Researcher: The binder covers an exposed strand edge and a neighbouring helix on the LytTR family transcriptional regulator DNA-binding domain-containing protein from Faecalicoccus pleomorphus.

The target sequence is: MRLYGHLRRYKKIVKKTYIIYYKDVYYVEFYDRHTYLYLKHKKYRTTYSLSYWKECLSFYDFGQSYKAFLVSYRHIADLTHDKKDILLTNGVSIPLSKKYKASFMKGYLHYLQCSQ

The starting minibinder, 93 residues long, is: HLSEEEREVRAKLERFASLLNQLKTASPEEAKRIAAELELVVNQLKAMNAEGKRQGYVIYNEPADADEEGPGEEQMTMEEMIAFGEETLRMLQ

Structure prediction before any mutation:
């Protein structure tokens, strides 16, 4: 591979850098063509995909509740409406679909057992 | 506190990008000097990334604008930037 061709692949200049602590992320949402990170009271729009964040957060107690949502087990207050919704400690409610319920609940119960 | 760590990362990323840009027009002699500096910066980025993993955070690098989506182009994570720097260093050997 030629060096110049390789170097041309790096053309991004980073305008903003954030340090985002995993413990402070409540959920990740894909909505209206954008992916968002939601903290307790703040929202960050990211150009990284939901799939990127799914991999990035994979070992930090997150579960997929819906095609468009990754949810932090740490910030769950309750499961409501016969376990069809996830209530977070900041009052936000996120859907838990039938498709994802089994895998989500398995991860959440494991989290609860390990966090004591 | 938080802004201090963010400023340190930003400074290293700016240095990283500067060195890569200088390589585009470097002579063989210049490339050797730049490679030595690039290796130091790559090692610093690795240390910062490892510290993030130890402390439970990710360094998130937001692009300048929404127009960055040229064909086949993707956002770079810290891991991707480090890998890119290491590949560059291998090509300079």
């Amino acid at each position: 591979m030629r060096l110049y061709g390789h170097l041309r692949r790096y053309k991004k200049i980073v305008k903003k850098t954030y340090i985002i602590y995993y413990k402070d992320v409540y959920y990740v949402e894909f909505y209206d063509r954008h992916t968002y990170l939601y903290l307790k009271h703040k929202k960050y729009r990211t150009t990284y995909s939901l799939s990127y964040w799914k991999e990035c957060l994979s070992f930090y107690d997150f579960g997929q509740s819906y095609k468009a949502f990754l949810v932090s087990y740490r910030h769950i207050a309750d499961l409501t409406h016969d376990k069809k919704d996830i209530l977070l400690t900041n009052g936000v409610s996120i859907p838990l679909s039938k498709k994802y319920k089994a895998s989500f609940m398995k991860g959440y119960l494991h989290y609860l057992q390990c966090s004591q | 506190h938080l802004s201090e760590e963010e400023r340190e990362v930003r400074a290293k990323l700016e240095r990283f990008a500067s060195l890569l840009n200088q390589l585009k027009t470097a002579s063989p002699e210049e490339a050797k000097r730049i490679a030595a500096e690039l290796e130091l910066v790559v090692n610093q980025l690795k240390a910062m990334n490892a510290e993030g993993k130890r402390q439970g955070y990710v360094i998130y690098n937001e692009p300048a604008d929404a127009d960055e989506e040229g064909p086949g182009e993707e956002q770079m994570t810290m891991e991707e930037m480090i890998a890119f720097g290491e590949e560059t260093l291998r090509m300079l050997q």

Modeller: All structures and binding effects here are computed, not measured. The binder's strand pairs with the target's around Tyr18 and Ile20, while its first and third helices meet the target helix bearing His6 and Leu7, and Tyr10 just beyond. Each design is compared with the reference, the best one so far.

Researcher: Take tyrosine 57 to proline together with threonine 77 to aspartate. Stronger binder, weaker binder, or no change?

Modeller: A much weaker binder is predicted, with no reliable pose. Binder Tyr57 normally lies against target Ile19 and Tyr21, and loop residue Thr77 against target Tyr48. Proline suits strands poorly and aspartate puts a charge beside a ring, so either could be responsible.

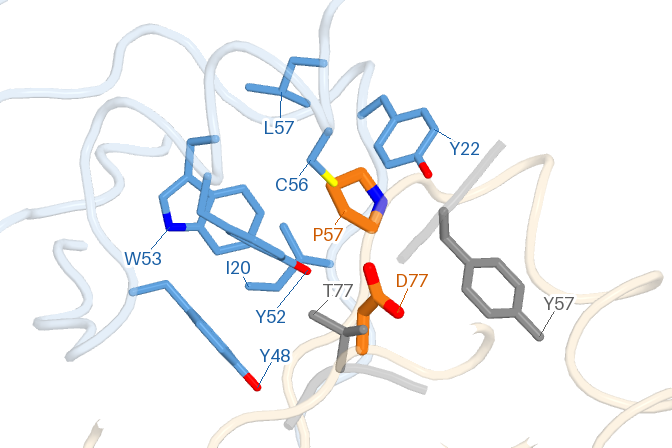
Tyrosine 57 to proline and threonine 77 to aspartate, overlaid on the earlier pose near target Ile20, Tyr22 and Tyr48, with old side chains gray, new ones orange and target residues blue. Dashes in these pictures mark polar contacts in a single prediction; the discussion ignores those that don't recur across predictions.

Researcher: Suppose leucine 23 to arginine is introduced. What happens to binding?

Modeller: It is predicted to weaken sharply. Leu23, in the binder's first helix, rests on target Leu7, whereas arginine finds no lasting partner. Binder Lys24 also loses Leu7, and Leu20 loses target Tyr10. Despite new contacts elsewhere, the charge seems to unsettle this hydrophobic patch.

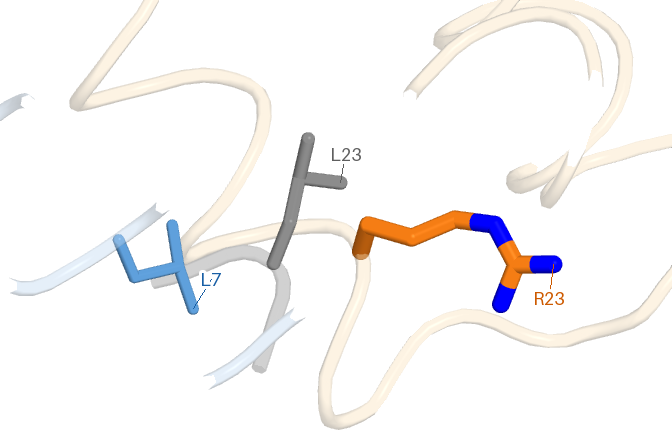
Leucine 23 to arginine, with target Leu7.

Researcher: How would lysine 24 to valine change the interaction?

Modeller: The prediction hardly moves, so the reference stays. Both side chains touch target Tyr4 and Leu7, suggesting that lysine contributes through its hydrocarbon stem more than its charge.

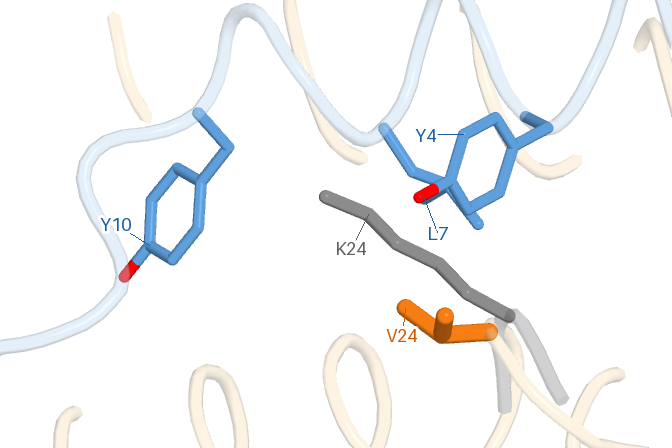
Lysine 24 to valine, with target Tyr4, Leu7 and Tyr10.

Researcher: Is glycine 56 to tyrosine stronger, weaker, or no different?

Modeller: Weaker, by prediction. Gly56, just before the binder's strand, makes a backbone hydrogen bond with target Tyr22. Tyrosine instead leans on target Ile19 and Tyr21. The pose shifts and binder Glu6 leaves target Tyr18 and Ile19, so the ring apparently fits only by displacing existing contacts.

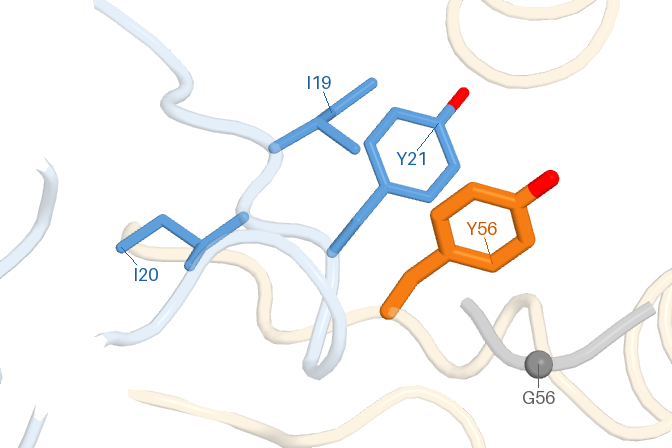
Glycine 56 to tyrosine near target Ile19, Ile20 and Tyr21, with the old binder overlaid on the new pose.

Researcher: Suppose we have valine 58 to threonine. What then?

Modeller: Binding is expected to improve, and this becomes the reference. This strand position keeps its backbone hydrogen bond with target Ile20 and its packing against Tyr22 and Trp53, though side-chain contact with Ile20 lapses. The backbone of binder Lys53 gains a hydrogen bond to target Tyr60. Threonine preserves the branched shape that strands favor, but why its hydroxyl helps is unclear.

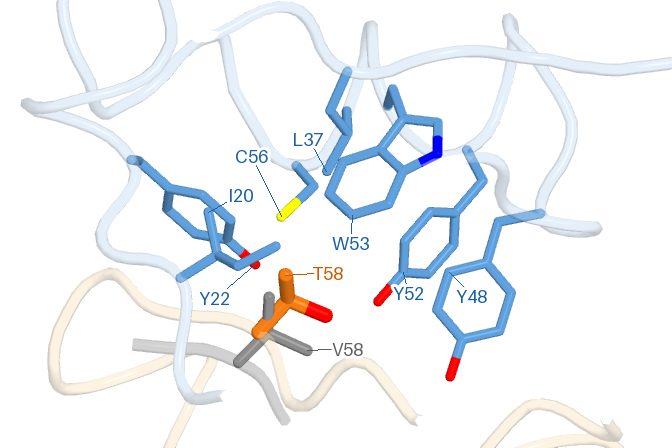
Valine 58 to threonine, with target residues including Ile20, Tyr22 and Trp53.

Researcher: How would glutamate 87 to lysine affect the interaction?

Modeller: It likely wouldn't change the predicted binding, and it isn't kept. Either residue, in the binder's third helix, lies against target His6, so the sign of the charge appears unimportant.

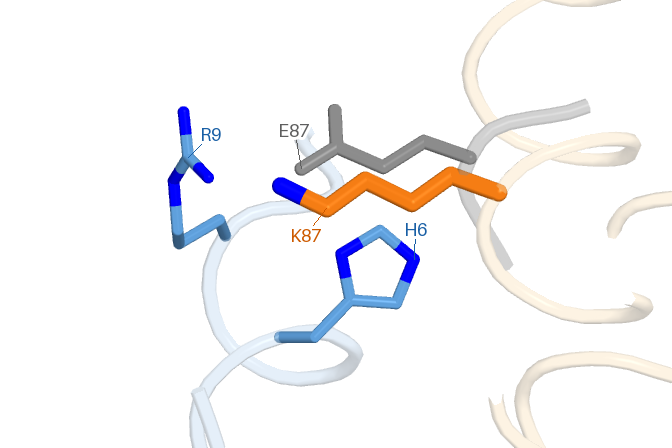
Glutamate 87 to lysine, with target His6 and Arg9.

Researcher: Where does glutamate 6 to alanine fall: stronger, weaker, or unchanged?

Modeller: It is predicted to be stronger, and becomes the reference. Glu6, in the binder's first helix, touches target Tyr18 and Ile19 and hydrogen-bonds to the Ile19 backbone. Alanine gives up that bond and sits against target Thr17 and Ile19, while binder Thr58 picks up packing with target Ile20. A small, helix-favoring side chain may fit here without the cost of shielding a charge from water.

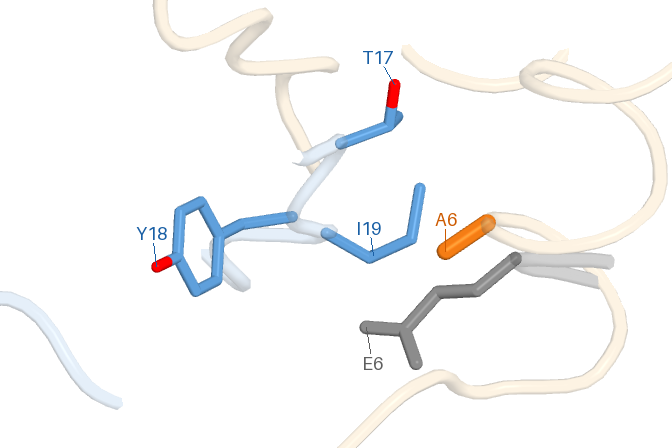
Glutamate 6 to alanine, with target Thr17, Tyr18 and Ile19.

Researcher: Suppose glycine 56 to valine goes in. What happens?

Modeller: Predicted binding falls steeply, and no dependable pose emerges. Since tyrosine also fares poorly, the backbone bond to target Tyr22 may depend on a conformation or close approach that glycine allows best.

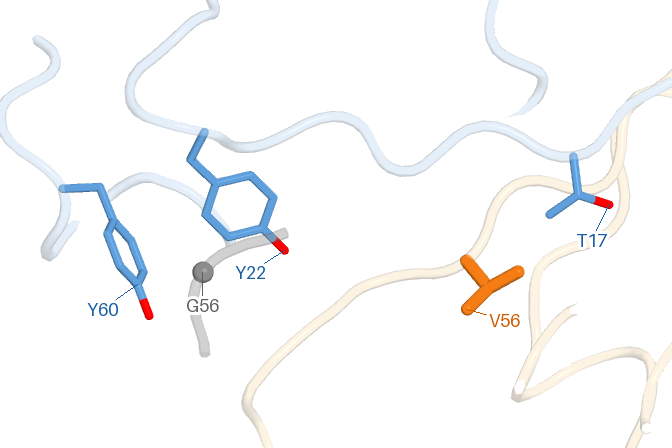
Glycine 56 to valine, overlaid on the earlier pose near target Thr17, Tyr22 and Tyr60.

Researcher: How would proline 71 to tryptophan change things?

Modeller: It would weaken the modelled interaction. This binder loop proline only grazes target Tyr36, and tryptophan merely brushes target Lys12 and Arg45. The backbone of binder Glu74 gains a hydrogen bond to Lys12, but the loop perhaps loses useful stiffness while leaving a large ring exposed.

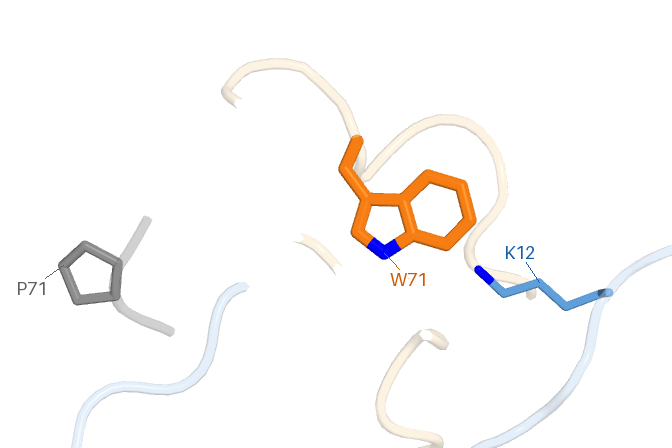
Proline 71 to tryptophan near target Lys12, with the old binder overlaid on the new pose.

Researcher: Sort lysine 53 to glutamine: stronger, weaker, or no change?

Modeller: Predicted weaker. This position in the binder's second helix keeps its backbone hydrogen bond to target Tyr60, and glutamine adds one to target Tyr22. The contacts don't explain the decline; an extra hydrogen bond need not be a net gain.

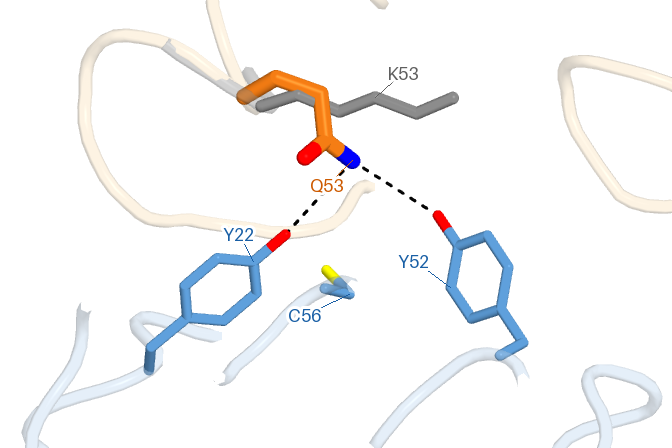
Lysine 53 to glutamine, with target Tyr22, Tyr52 and Cys56.

Researcher: Suppose the substitution is alanine 6 to glycine. What follows?

Modeller: Binding would probably weaken, according to the prediction. Without the methyl group, the position scarcely reaches target Thr17 and Ile19, and glycine also tends to loosen helices. Alanine stays.

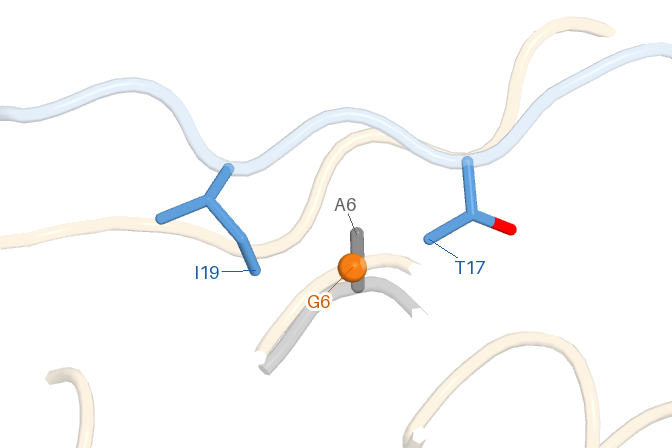
Alanine 6 to glycine, with target Thr17 and Ile19.

Researcher: How would phenylalanine 16 to tyrosine alter the interaction?

Modeller: It is expected to weaken it. Both rings, from the binder's first helix, meet target Tyr10, so the contacts offer no explanation. The hydroxyl may be awkward in nonpolar surroundings.

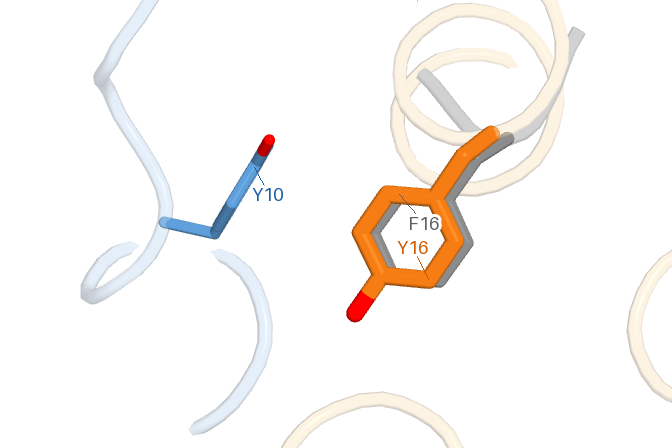
Phenylalanine 16 to tyrosine, with target Tyr10.

Researcher: And leucine 20 to valine: stronger, weaker, or the same?

Modeller: Weaker in the model. Binder Leu20 spans target Leu7 and Tyr10, but the shorter valine reaches only Tyr10. A new salt bridge between binder Asp67 and target Lys15 apparently doesn't compensate, and valine also suits a helix less well.

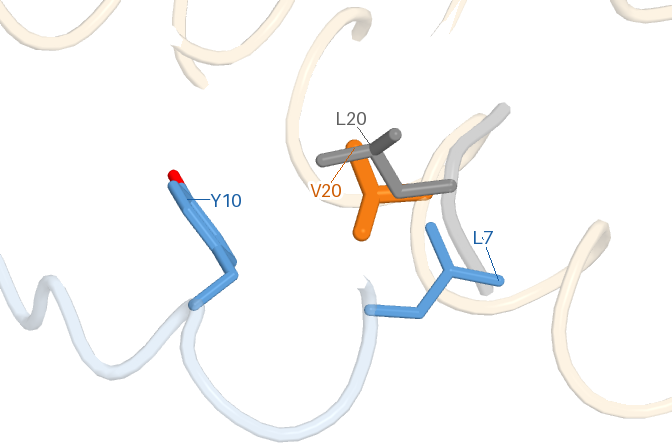
Leucine 20 to valine, with target Leu7 and Tyr10.

Researcher: Suppose phenylalanine 84 to leucine is introduced. What happens to binding?

Modeller: A large drop is predicted. Leucine still touches target His6 and Tyr10 from the third helix, as phenylalanine does. However, binder Leu23 loses target Leu7, and binder Ala64 loses its packing and backbone hydrogen bond with target Ile13. The broad ring may brace the surrounding interface.

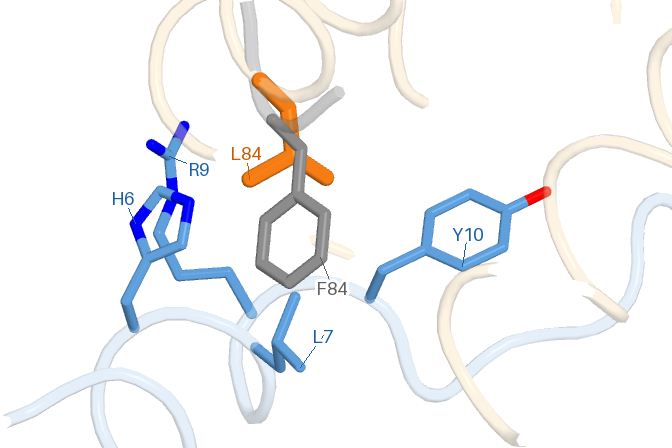
Phenylalanine 84 to leucine, with target His6, Leu7, Arg9 and Tyr10.

Researcher: How would glutamate 87 to alanine change the interaction?

Modeller: Little change is predicted, and the reference stands. Alanine nearly loses touch with target His6. Together with the lysine result, this suggests that the contact contributes little.

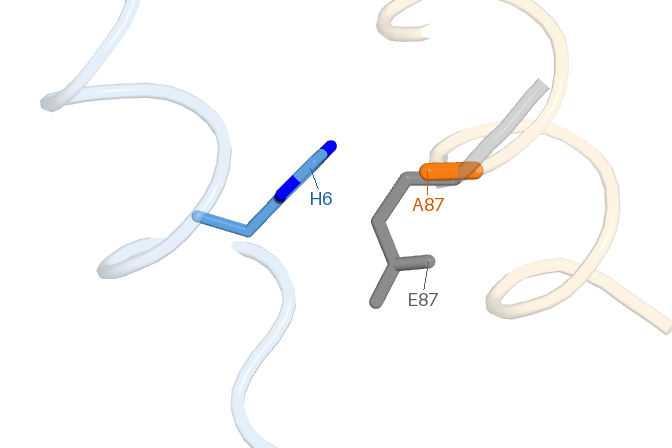
Glutamate 87 to alanine, with target His6.

Researcher: Sort methionine 76 to leucine combined with threonine 77 to asparagine: stronger, weaker, or no change?

Modeller: A stronger binder is predicted, and both are kept. In this binder loop, Met76 lies against target Lys12, whereas leucine meets Tyr10. Thr77 touches target Thr47 and Tyr48; asparagine stays against Tyr48 and hydrogen-bonds to Thr47, although binder Glu79 loses a hydrogen bond to Tyr48. Either the hydrophobic packing or the new bond could help, and their effects can't be separated.

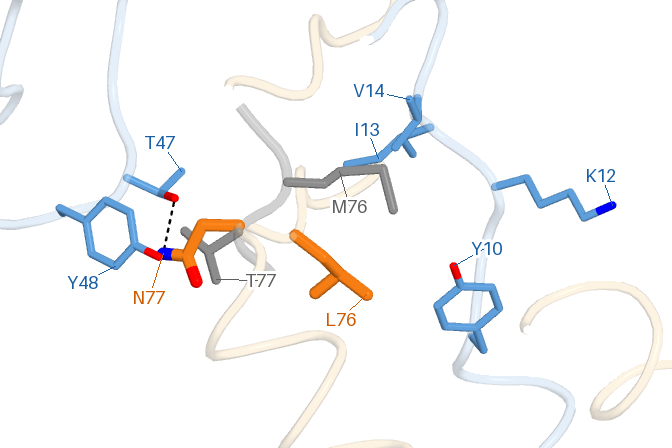
Methionine 76 to leucine and threonine 77 to asparagine, with target residues including Tyr10, Lys12, Thr47 and Tyr48.

Researcher: Which design is best overall?

Modeller: That last one, carrying glutamate 6 to alanine, valine 58 to threonine, methionine 76 to leucine and threonine 77 to asparagine. It is predicted to bind far better than the start, with a confidently modelled interface.

Its sequence is: HLSEEAREVRAKLERFASLLNQLKTASPEEAKRIAAELELVVNQLKAMNAEGKRQGYTIYNEPADADEEGPGEEQLNMEEMIAFGEETLRMLQ

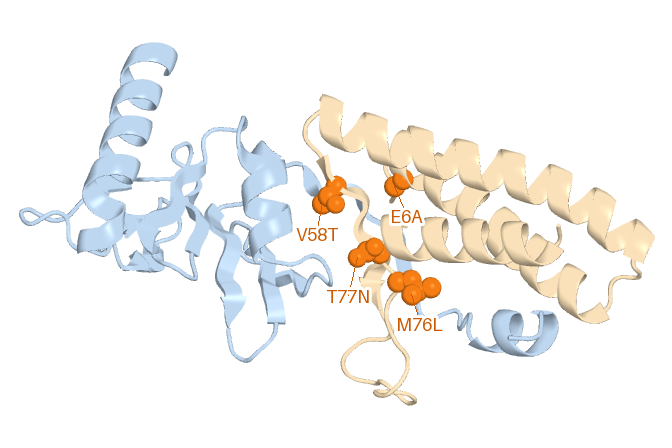
The final complex, with the target pale blue, the binder pale orange and side chains that differ from the start as orange spheres.

Researcher: So what does this target want from a binder?

Modeller: The predictions favor a strand whose backbone pairs with the target from Lys15 to Tyr22, using binder Gly56, Thr58, Tyr60 and Glu62. Glycine is preferred at 56 and threonine over valine at 58, with a small alanine at 6 facing target Ile19.

They also favor hydrophobic cover for target His6, Leu7 and Tyr10, with phenylalanines at binder positions 16 and 84 and leucines at 20 and 23. Leu76 and Asn77, as a pair, suit target Tyr10, Thr47 and Tyr48. Binder positions 24 and 87 tolerate the alternatives tried.

The changes to avoid, on these predictions, are a side chain at 56, arginine at 23, smaller residues at 20 or 84, a hydroxyl on the ring at 16, glycine at 6, glutamine at 53, tryptophan at 71, and proline at 57 combined with aspartate at 77.